Scientist: What surface does this minibinder cover on its target, a Streptomyces amidase domain-containing protein? Here are the sequences.

Target: MSPSPTTRRQGRPSPPRPQRDPRWPPSRPTARAHPPTTPGPSQWARTVSPFRRHRRQASALRRTSTGRARQAGAYNNAGRIHREYGAKNCTNFVSKAMYYGGRMKMRTGWYSSDKVWWRNPTFSWVPKNSHTWSAAENLRRHFDYRQKYYITQTYNLRAGDILLFRWQGASRYDHAAVATGNNQGAVRIAQHGYSAHDALSSVISRNRADRTPIASIIAIRPVGA

Starting binder: GKEEFLKRLVRHGNDEAAIRFLEMMLNGGSFYDDDDDDDDDDDEEDREFRAAARRALDYLRRR

Here is the predicted structure of the unmutated complex.
């Protein structure tokens, strides 16, 4: 696992103003059914690569998945995620869980490339991170270049799986969360700005009731470093 | 783009910070994992950026 970046040493930074994801539903749900776009149909399952996987790879996968879930849960409960991006901090939250908890390696390079994934908080006069670190749509595209499984059935979600959300009417994914548990389809997630271990079903119901239905959820299980 | 970004980095006037940033870019990780089963060719965009970053780093270390 790569170590964390060096301590930030810049003076008064001019980061993007913190803001909440404006399309994330209000914290107050209403109990109203709407014909929903259910998660799952828009996701593609991938079979395990025909290249044989070692038993050690399966163990490493469990450790990194557990690490992502624990880190996200700890951040969620403690409110310890830095608020560098305010309301748009949802993807930074997930990326920090992937890096610090899941031990995913950064990939450095041109900051707007979907092939890279990095954060450098040291300098205020250069990009602090790649687009893929802090934007859900770019993180989604970044996984085209990472080893992963897509999870297409809710009951197959596991702690550590990454969830990316696209609102109805939007062309881009704009929210991200980490699954922290799954009890026979009762999935819990950690996300910036909400209670730890929020029920995924409650999130879907709130969005439906609040005129911002979720159009799609992509679930990704990272399997490499 | 990339050349102009790197020119601004070199001209920023804080060589130590620029060197640390470039070292991170060149030593942090590649676009591809360095696992032993990956034999794909390098990405041209990544290769171009890394080459330019190497040139900038070498320049800064010499002056």
């Amino acid at each position: 696992m790569s170590p964390s970046p060096t301590t930030r040493r810049q003076g008064r930074p001019s980061p993007p103003r913190p803001q909440r994801d404006p399309r994330w539903p209000p914290s107050r749900p209403t109990a109203r059914a709407h014909p929903p776009t259910t998660p799952g149909p828009s996701q593609w399952a991938r079979t395990v690569s025909p290249f044989r996987r070692h038993r050690r790879q399966a163990s490493a996968l469990r450790r990194t998945s557990t690490g992502r879930a624990r880190q996200a849960g700890a951040y969620n409960n403690a409110g310890r995620i830095h608020r560098e991006y305010g309301a748009k901090n949802c993807t930074n939250f997930v990326s920090k869980a992937m890096y610090y908890g899941g031990r995913m390696k950064m990939r450095t390079g041109w900051y707007s490339s979907d092939k890279v994934w990095w954060r450098n908080p040291t300098f205020s006069w250069v990009p602090k991170n790649s687009h893929t670190w802090s934007a859900a749509e770019n993180l989604r595209r970044h996984f085209d270049y990472r080893q992963k499984y897509y999870i297409t059935q809710t009951y197959n979600l596991r702690a550590g799986d990454i969830l990316l959300f696209r609102w109805q009417g939007a062309s881009r994914y704009d929210h991200a969360a980490v699954a922290t548990g799954n009890n026979q389809g009762a999935v819990r997630i950690a996300q910036h700005g909400y209670s730890a271990h929020d029920a995924l079903s409650s999130v879907i119901s709130r969005n439906r009731a609040d005129r911002t239905p979720i159009a799609s959820i992509i679930a990704i299980r990272p399997v490499g470093a | 783009g990339k050349e102009e970004f790197l020119k601004r980095l070199v001209r920023h006037g804080n060589d130590e910070a620029a060197i640390r940033f470039l070292e991170m870019m060149l030593n942090g990780g590649s676009f591809y994992d360095d696992d032993d089963d990956d034999d794909d060719d390098d990405d041209e965009e990544d290769r171009e950026f890394r080459a330019a970053a190497r040139r900038a780093l070498d320049y800064l270390r010499r002056r």

Colleague: It covers a stretch of loops rich in aromatic residues, including the target's Trp110, Trp118, Phe123 and Trp125, with Lys115 nearby. The binder brings three helices and a long acidic loop. All structures and outcomes here come from computation, with nothing measured by experiment.

Scientist: Would Asp46Asn strengthen the binder's grip?

Colleague: Yes, the prediction is stronger binding. Asp46, in the binder's third helix, only grazes the target's Thr108. Asn46 hydrogen-bonds to the target's Ser113 and Trp110 backbone, and the binder's Glu45 now rests against Trp110. A neutral amide that both donates and accepts hydrogen bonds probably suits this spot better than a carboxylate. This becomes the reference, the best design so far, on which further mutations are made.

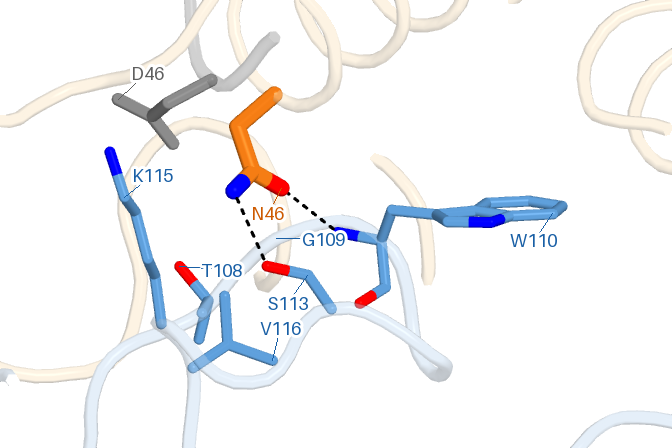
Asp46Asn near the target's Thr108, Trp110 and Ser113, with the old side chain gray, the new one orange and target residues blue. Each close-up shows one of several predicted models, with close polar atoms joined by dashes; a bond that most other predictions lack is treated as absent in the text.

Scientist: Tell me what Lys2Ser, Ser30Glu and Phe49Val together do to affinity.

Colleague: They lower predicted affinity sharply, leaving no reliable bound arrangement. In the reference, Lys2 in the first helix and Phe49 in the third both lean on the target's Trp110, while Ser30, in a loop, skims its Lys105 and Met106. Shortening both Trp110 partners may be responsible, but the mutations can't be separated here.

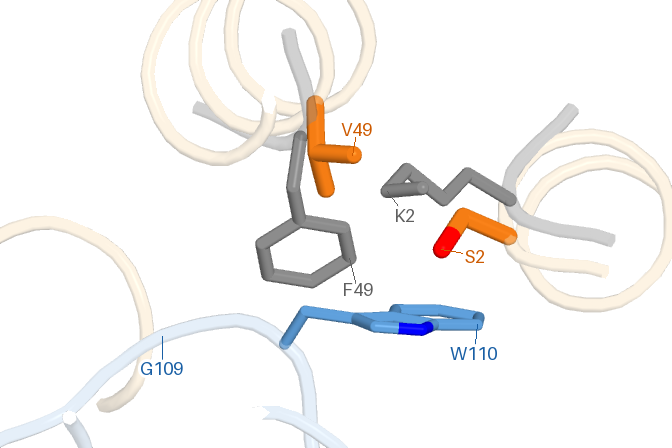
Phe49Val and Lys2Ser, laid onto the earlier pose, beside the target's Gly109 and Trp110.

Scientist: Rank Lys2Pro, Phe21Tyr and Met24Trp, combined, against the reference.

Colleague: The variant appears stronger in the model and becomes the reference. Pro2 keeps the Trp110 contact. In the second helix, Tyr21 retains the target's Phe123 and trades Trp118 for Asn120, while Trp24 adds Met106 and Trp118 to methionine's partners, Thr108 and Asn120. The broad indole plausibly covers this patch better, though the credit is shared. The binder's Arg8 and Asp43 also gain hydrogen bonds to Trp125 and Ser113, respectively, as its Leu9 leaves Trp125.

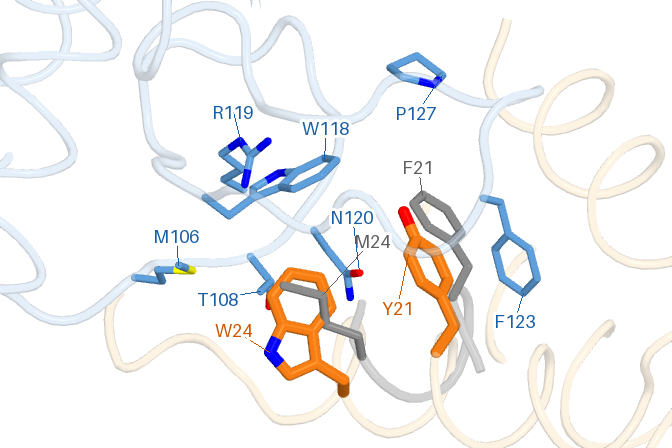
Met24Trp and Phe21Tyr among the target's Met106, Thr108, Trp118, Asn120 and Phe123.

Scientist: Any binding penalty from Tyr32Glu?

Colleague: None is predicted, and no bonus either. Neither side chain at this binder loop position makes lasting contact with the target, which may be why swapping a ring for a charge matters so little. The reference stays.

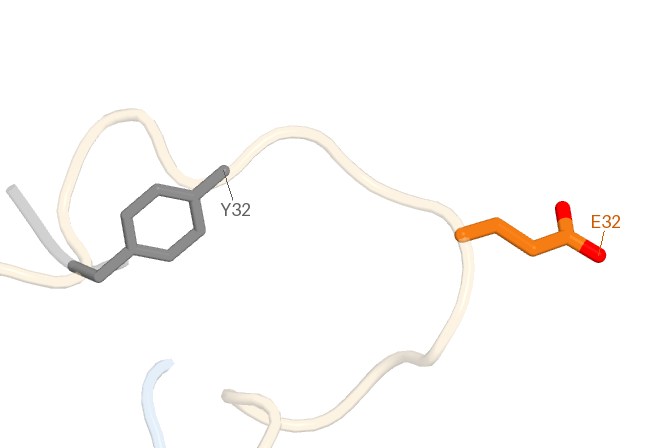
Tyr32Glu, with the old binder laid onto the new pose and no target residue close enough to draw.

Scientist: How does Phe31Gln look for binding?

Colleague: Unremarkable, with computed binding about the same. This neighboring loop position doesn't engage the target steadily as phenylalanine or glutamine, so its ring seems dispensable. The mutation isn't kept.

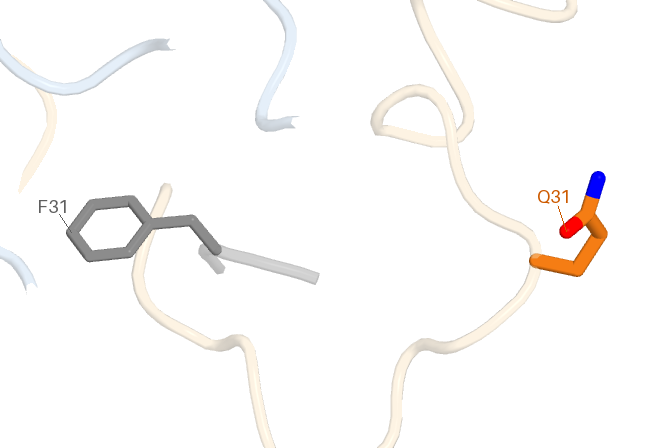
Phe31Gln, with the old binder laid onto the new pose and no target residue near enough to show.

Scientist: Would Leu9Ala, Phe31Asp and Glu45Phe tighten the grip?

Colleague: No, the modelled grip is far weaker. Leu9, in the first helix, sits against the target's Phe123, whereas Ala9 only brushes Trp125 and Val126. Phe45 keeps the Trp110 contact, and Asp31 makes a backbone hydrogen bond with the target's Tyr99. The binder shifts and picks up other contacts, but its Arg8 loses the bond to Trp125. Removing leucine's bulk could be the cost, though that isn't isolated.

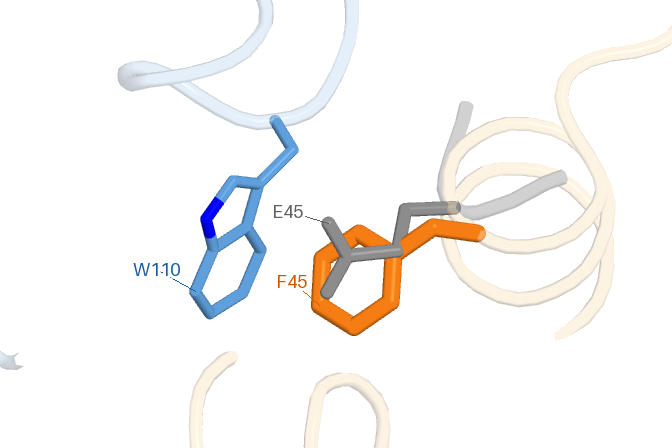
Glu45Phe beside the target's Trp110, with the old binder laid onto the new pose.

Scientist: What do Met25Glu, Gly29Met and Phe49Val do to affinity?

Colleague: They reduce it greatly in the prediction, and no convincing complex emerges. The binder's Met25 had lain against Thr108 and Trp118, where glutamate would bring charge to a nonpolar contact. Its Gly29 had passed lightly by Met106, Arg107 and Thr108, perhaps with little room for a side chain. Phe49 also loses its ring, so any of them could contribute.

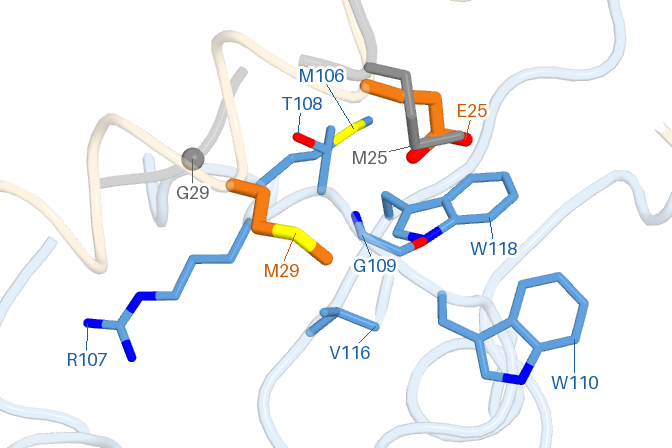
Met25Glu and Gly29Met, laid onto the earlier pose, near the target's Met106, Arg107, Thr108 and Trp118.

Scientist: Which binds more strongly, Phe49Ser or the reference?

Colleague: The reference, by a wide predicted margin. Phe49 covers the target's Gly109 and Trp110, and with serine the binder has no dependable placement. This mutation stands alone, so the loss belongs to position 49. Glycine leaves the target's backbone exposed beside the tryptophan, a surface that probably needs a large, flat partner. That would fit both Phe49Val variants too.

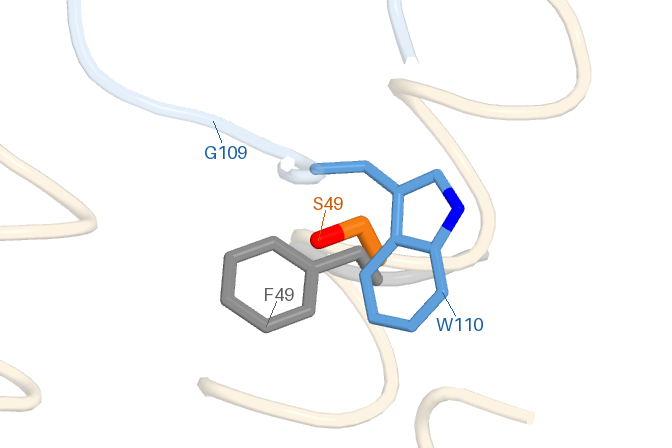
Phe49Ser, laid onto the earlier pose, facing the target's Gly109 and Trp110.

Scientist: Is there a penalty for Leu9Tyr, Phe31Met and Phe49Asn together?

Colleague: Yes, a heavy one is predicted, with no trustworthy pose. Leu9 had contacted the target's Phe123, and Phe31 had no steady partner. Replacing the Phe49 ring with a small polar group may be enough to explain it, so this says little about tyrosine at position 9.

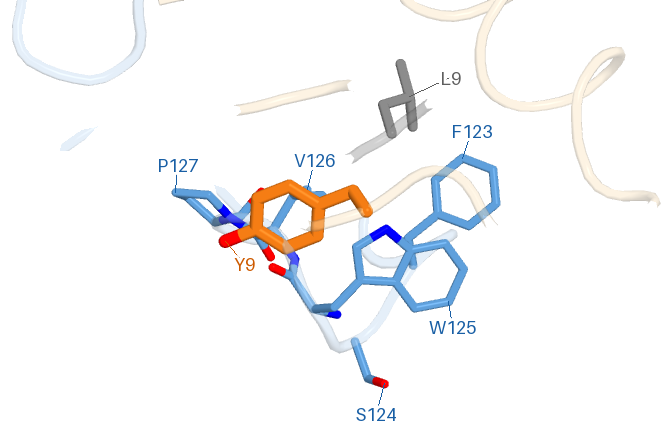
Leu9Tyr, laid onto the earlier pose, near the target's Phe123, Trp125 and Val126.

Scientist: How do Arg8Tyr, Gly28Thr and Glu45Met look?

Colleague: Computed binding is essentially unchanged, although the pose moves. Tyr8 lies against the target's Trp125 in place of arginine's backbone hydrogen bond. Thr28 turns glycine's glancing loop contact into packing with Met106 and Thr108, plus a backbone hydrogen bond to Thr108. Met45 stays on Trp110. Gains and losses may cancel, and the reference stands.

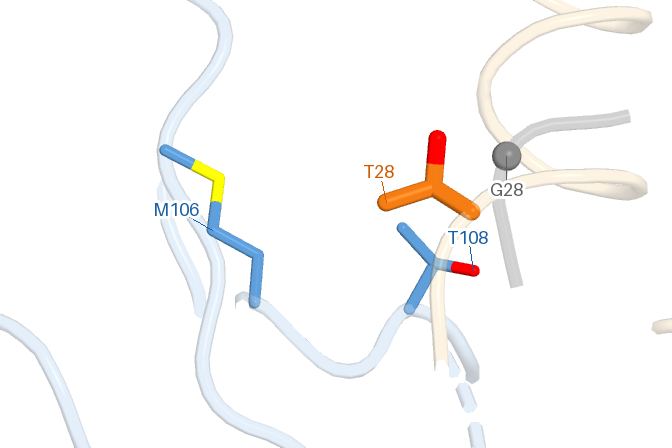
Gly28Thr next to the target's Met106 and Thr108.

Scientist: Would Asn14Pro, Glu45Ala and Asn46Thr strengthen the hold?

Colleague: Yes, binding is predicted to improve, making this the new reference. Thr46 preserves the hydrogen bond to the Trp110 backbone and adds packing against Gly109, plausibly because threonine pairs a hydroxyl with a methyl group. Ala45 still reaches Trp110. Pro14 just grazes Phe123, where asparagine had no steady contact, and might stiffen the binder's loop. The pose shifts, bringing Leu9 onto the target's Val126. No single mutation can claim the gain.

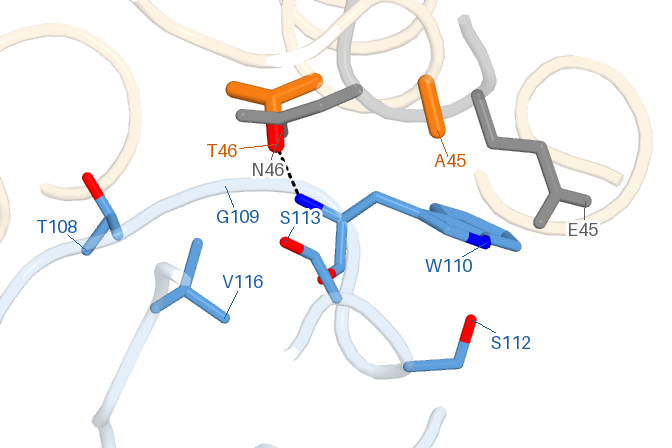
Asn46Thr and Glu45Ala by the target's Gly109, Trp110 and Ser113.

Scientist: Tell me what Gly13Gln, Tyr32Leu and Arg50Tyr do to affinity.

Colleague: Predicted affinity falls steeply. Yet Gln13 meets the target's Trp125 more fully than glycine did, and Tyr50, in the third helix, extends arginine's hydrogen bond with the Thr108 backbone into bonding and packing with both Thr108 and Gly109. Position 32 remains uninvolved. The binder moves and Arg8 loses its bond to the Trp125 backbone, but the contacts don't really explain so large a drop.

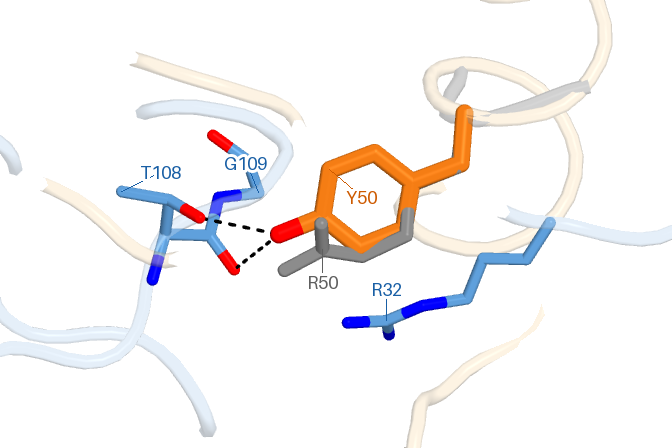
Arg50Tyr near the target's Thr108 and Gly109, with the old binder laid onto the new pose.

Scientist: Rank Ala17Leu against the reference.

Colleague: They look equivalent in the model. Either residue, in the second helix, touches the target's Phe123, and the pose adjusts with leucine. Extra bulk seems tolerated without reward, so alanine stays.

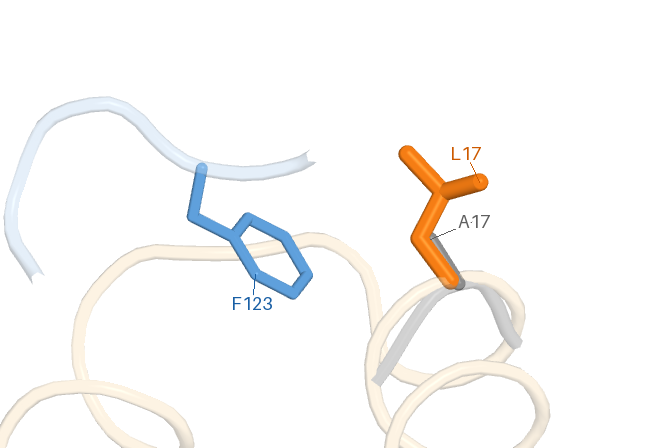
Ala17Leu against the target's Phe123, with the old binder laid onto the new pose.

Scientist: Any penalty from Pro2Ala, Phe5Leu and Thr46Ala?

Colleague: Yes, a large computed penalty. Ala2 still meets Trp110, and Leu5 keeps phenylalanine's partners in the target: Trp110, Tyr111, Val126 and Pro127. Ala46, however, has no hydroxyl and loses both the Trp110 backbone bond and the Gly109 contact. As the binder shifts, its Asp41, Asp43 and Arg50 lose hydrogen bonds too. Position 46 is a likely contributor, though the smaller Leu5 may also fit less snugly.

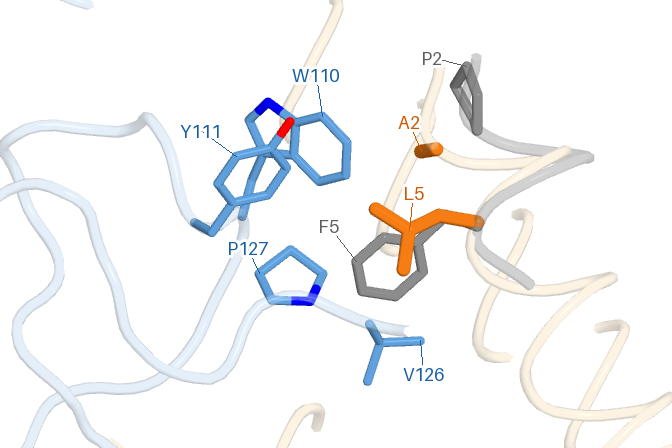
Phe5Leu and Pro2Ala near the target's Trp110, Tyr111, Val126 and Pro127, with the old binder laid onto the new pose.

Scientist: How do Tyr21Phe, Trp24Met and Asp42Glu look for binding?

Colleague: Poor; predicted binding deteriorates badly. Met24 gives up the target's Met106 and Trp118, and Phe21 exchanges Phe123 for Trp118. The pose shifts, and the Arg8 bond to the Trp125 backbone is among the losses. Loop position 42 has no steady contact either way. Since this reverses two mutations from an earlier gain, it supports Tyr21 and Trp24 as a pair without separating them.

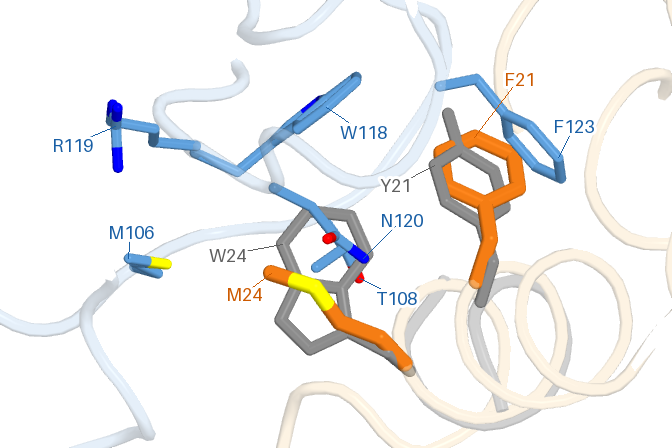
Trp24Met and Tyr21Phe among the target's Met106, Trp118, Asn120 and Phe123, with the old binder laid onto the new pose.

Scientist: Would Gly13Ala strengthen the grip?

Colleague: No, modelled binding stays roughly where it was. The added methyl firms up this loop's faint contact with the target's Phe123 and Trp125, but the binder moves, drawing its Leu9 off Val126 and its Asp43 off Lys115. These effects may offset each other, and glycine stays.

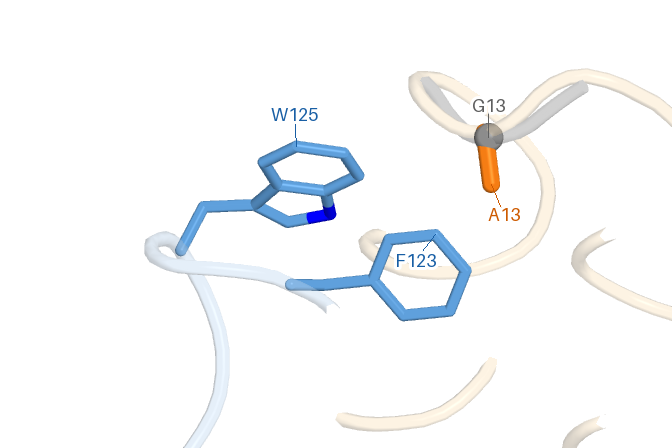
Gly13Ala beside the target's Phe123 and Trp125, with the old binder laid onto the new pose.

Scientist: Which design comes out best overall?

Colleague: The one carrying Lys2Pro, Asn14Pro, Phe21Tyr, Met24Trp, Glu45Ala and Asp46Thr, the latter by way of asparagine. It is predicted to bind far better than the start, with a confidently modelled interface.

Final binder: GPEEFLKRLVRHGPDEAAIRYLEWMLNGGSFYDDDDDDDDDDDEATREFRAAARRALDYLRRR

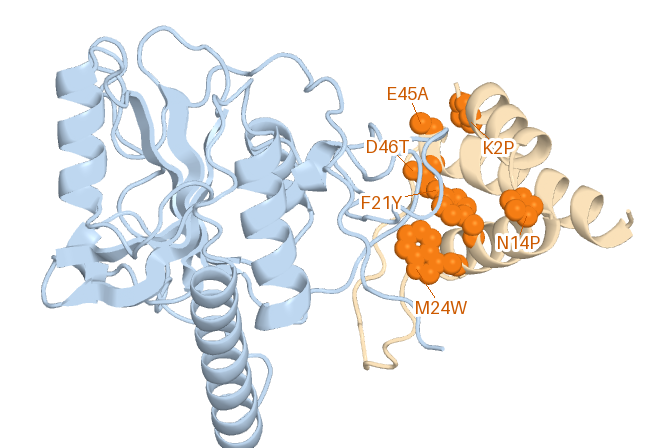
The whole final complex, with the target pale blue, the binder pale orange and side chains that differ from the start as orange spheres.

Scientist: So what does this target want from a binder?

Colleague: The predictions favor nonpolar cover for its aromatic loops. The clearest case is the binder's Phe49 over Gly109 and Trp110, with Pro2, Phe5 and Ala45 also around that tryptophan. They favor large aromatics, Tyr21 and Trp24, across the patch formed by Met106, Trp118, Asn120 and Phe123, with Met25 alongside and Leu9 against Phe123 and Val126. At position 46, they favor a neutral polar side chain that bonds to the Trp110 backbone.

The binder's Arg8 and Arg50 bond to the target's backbone, and its Asp34 and Asp38 form salt bridges with Lys105 and Arg107, though no variant isolates their value. Single changes at binder positions 13, 17, 31 and 32 make little predicted difference. Above all, avoid a small side chain at 49, and be wary of trimming 9, 24 or 46, or of assuming that more contacts mean a better design.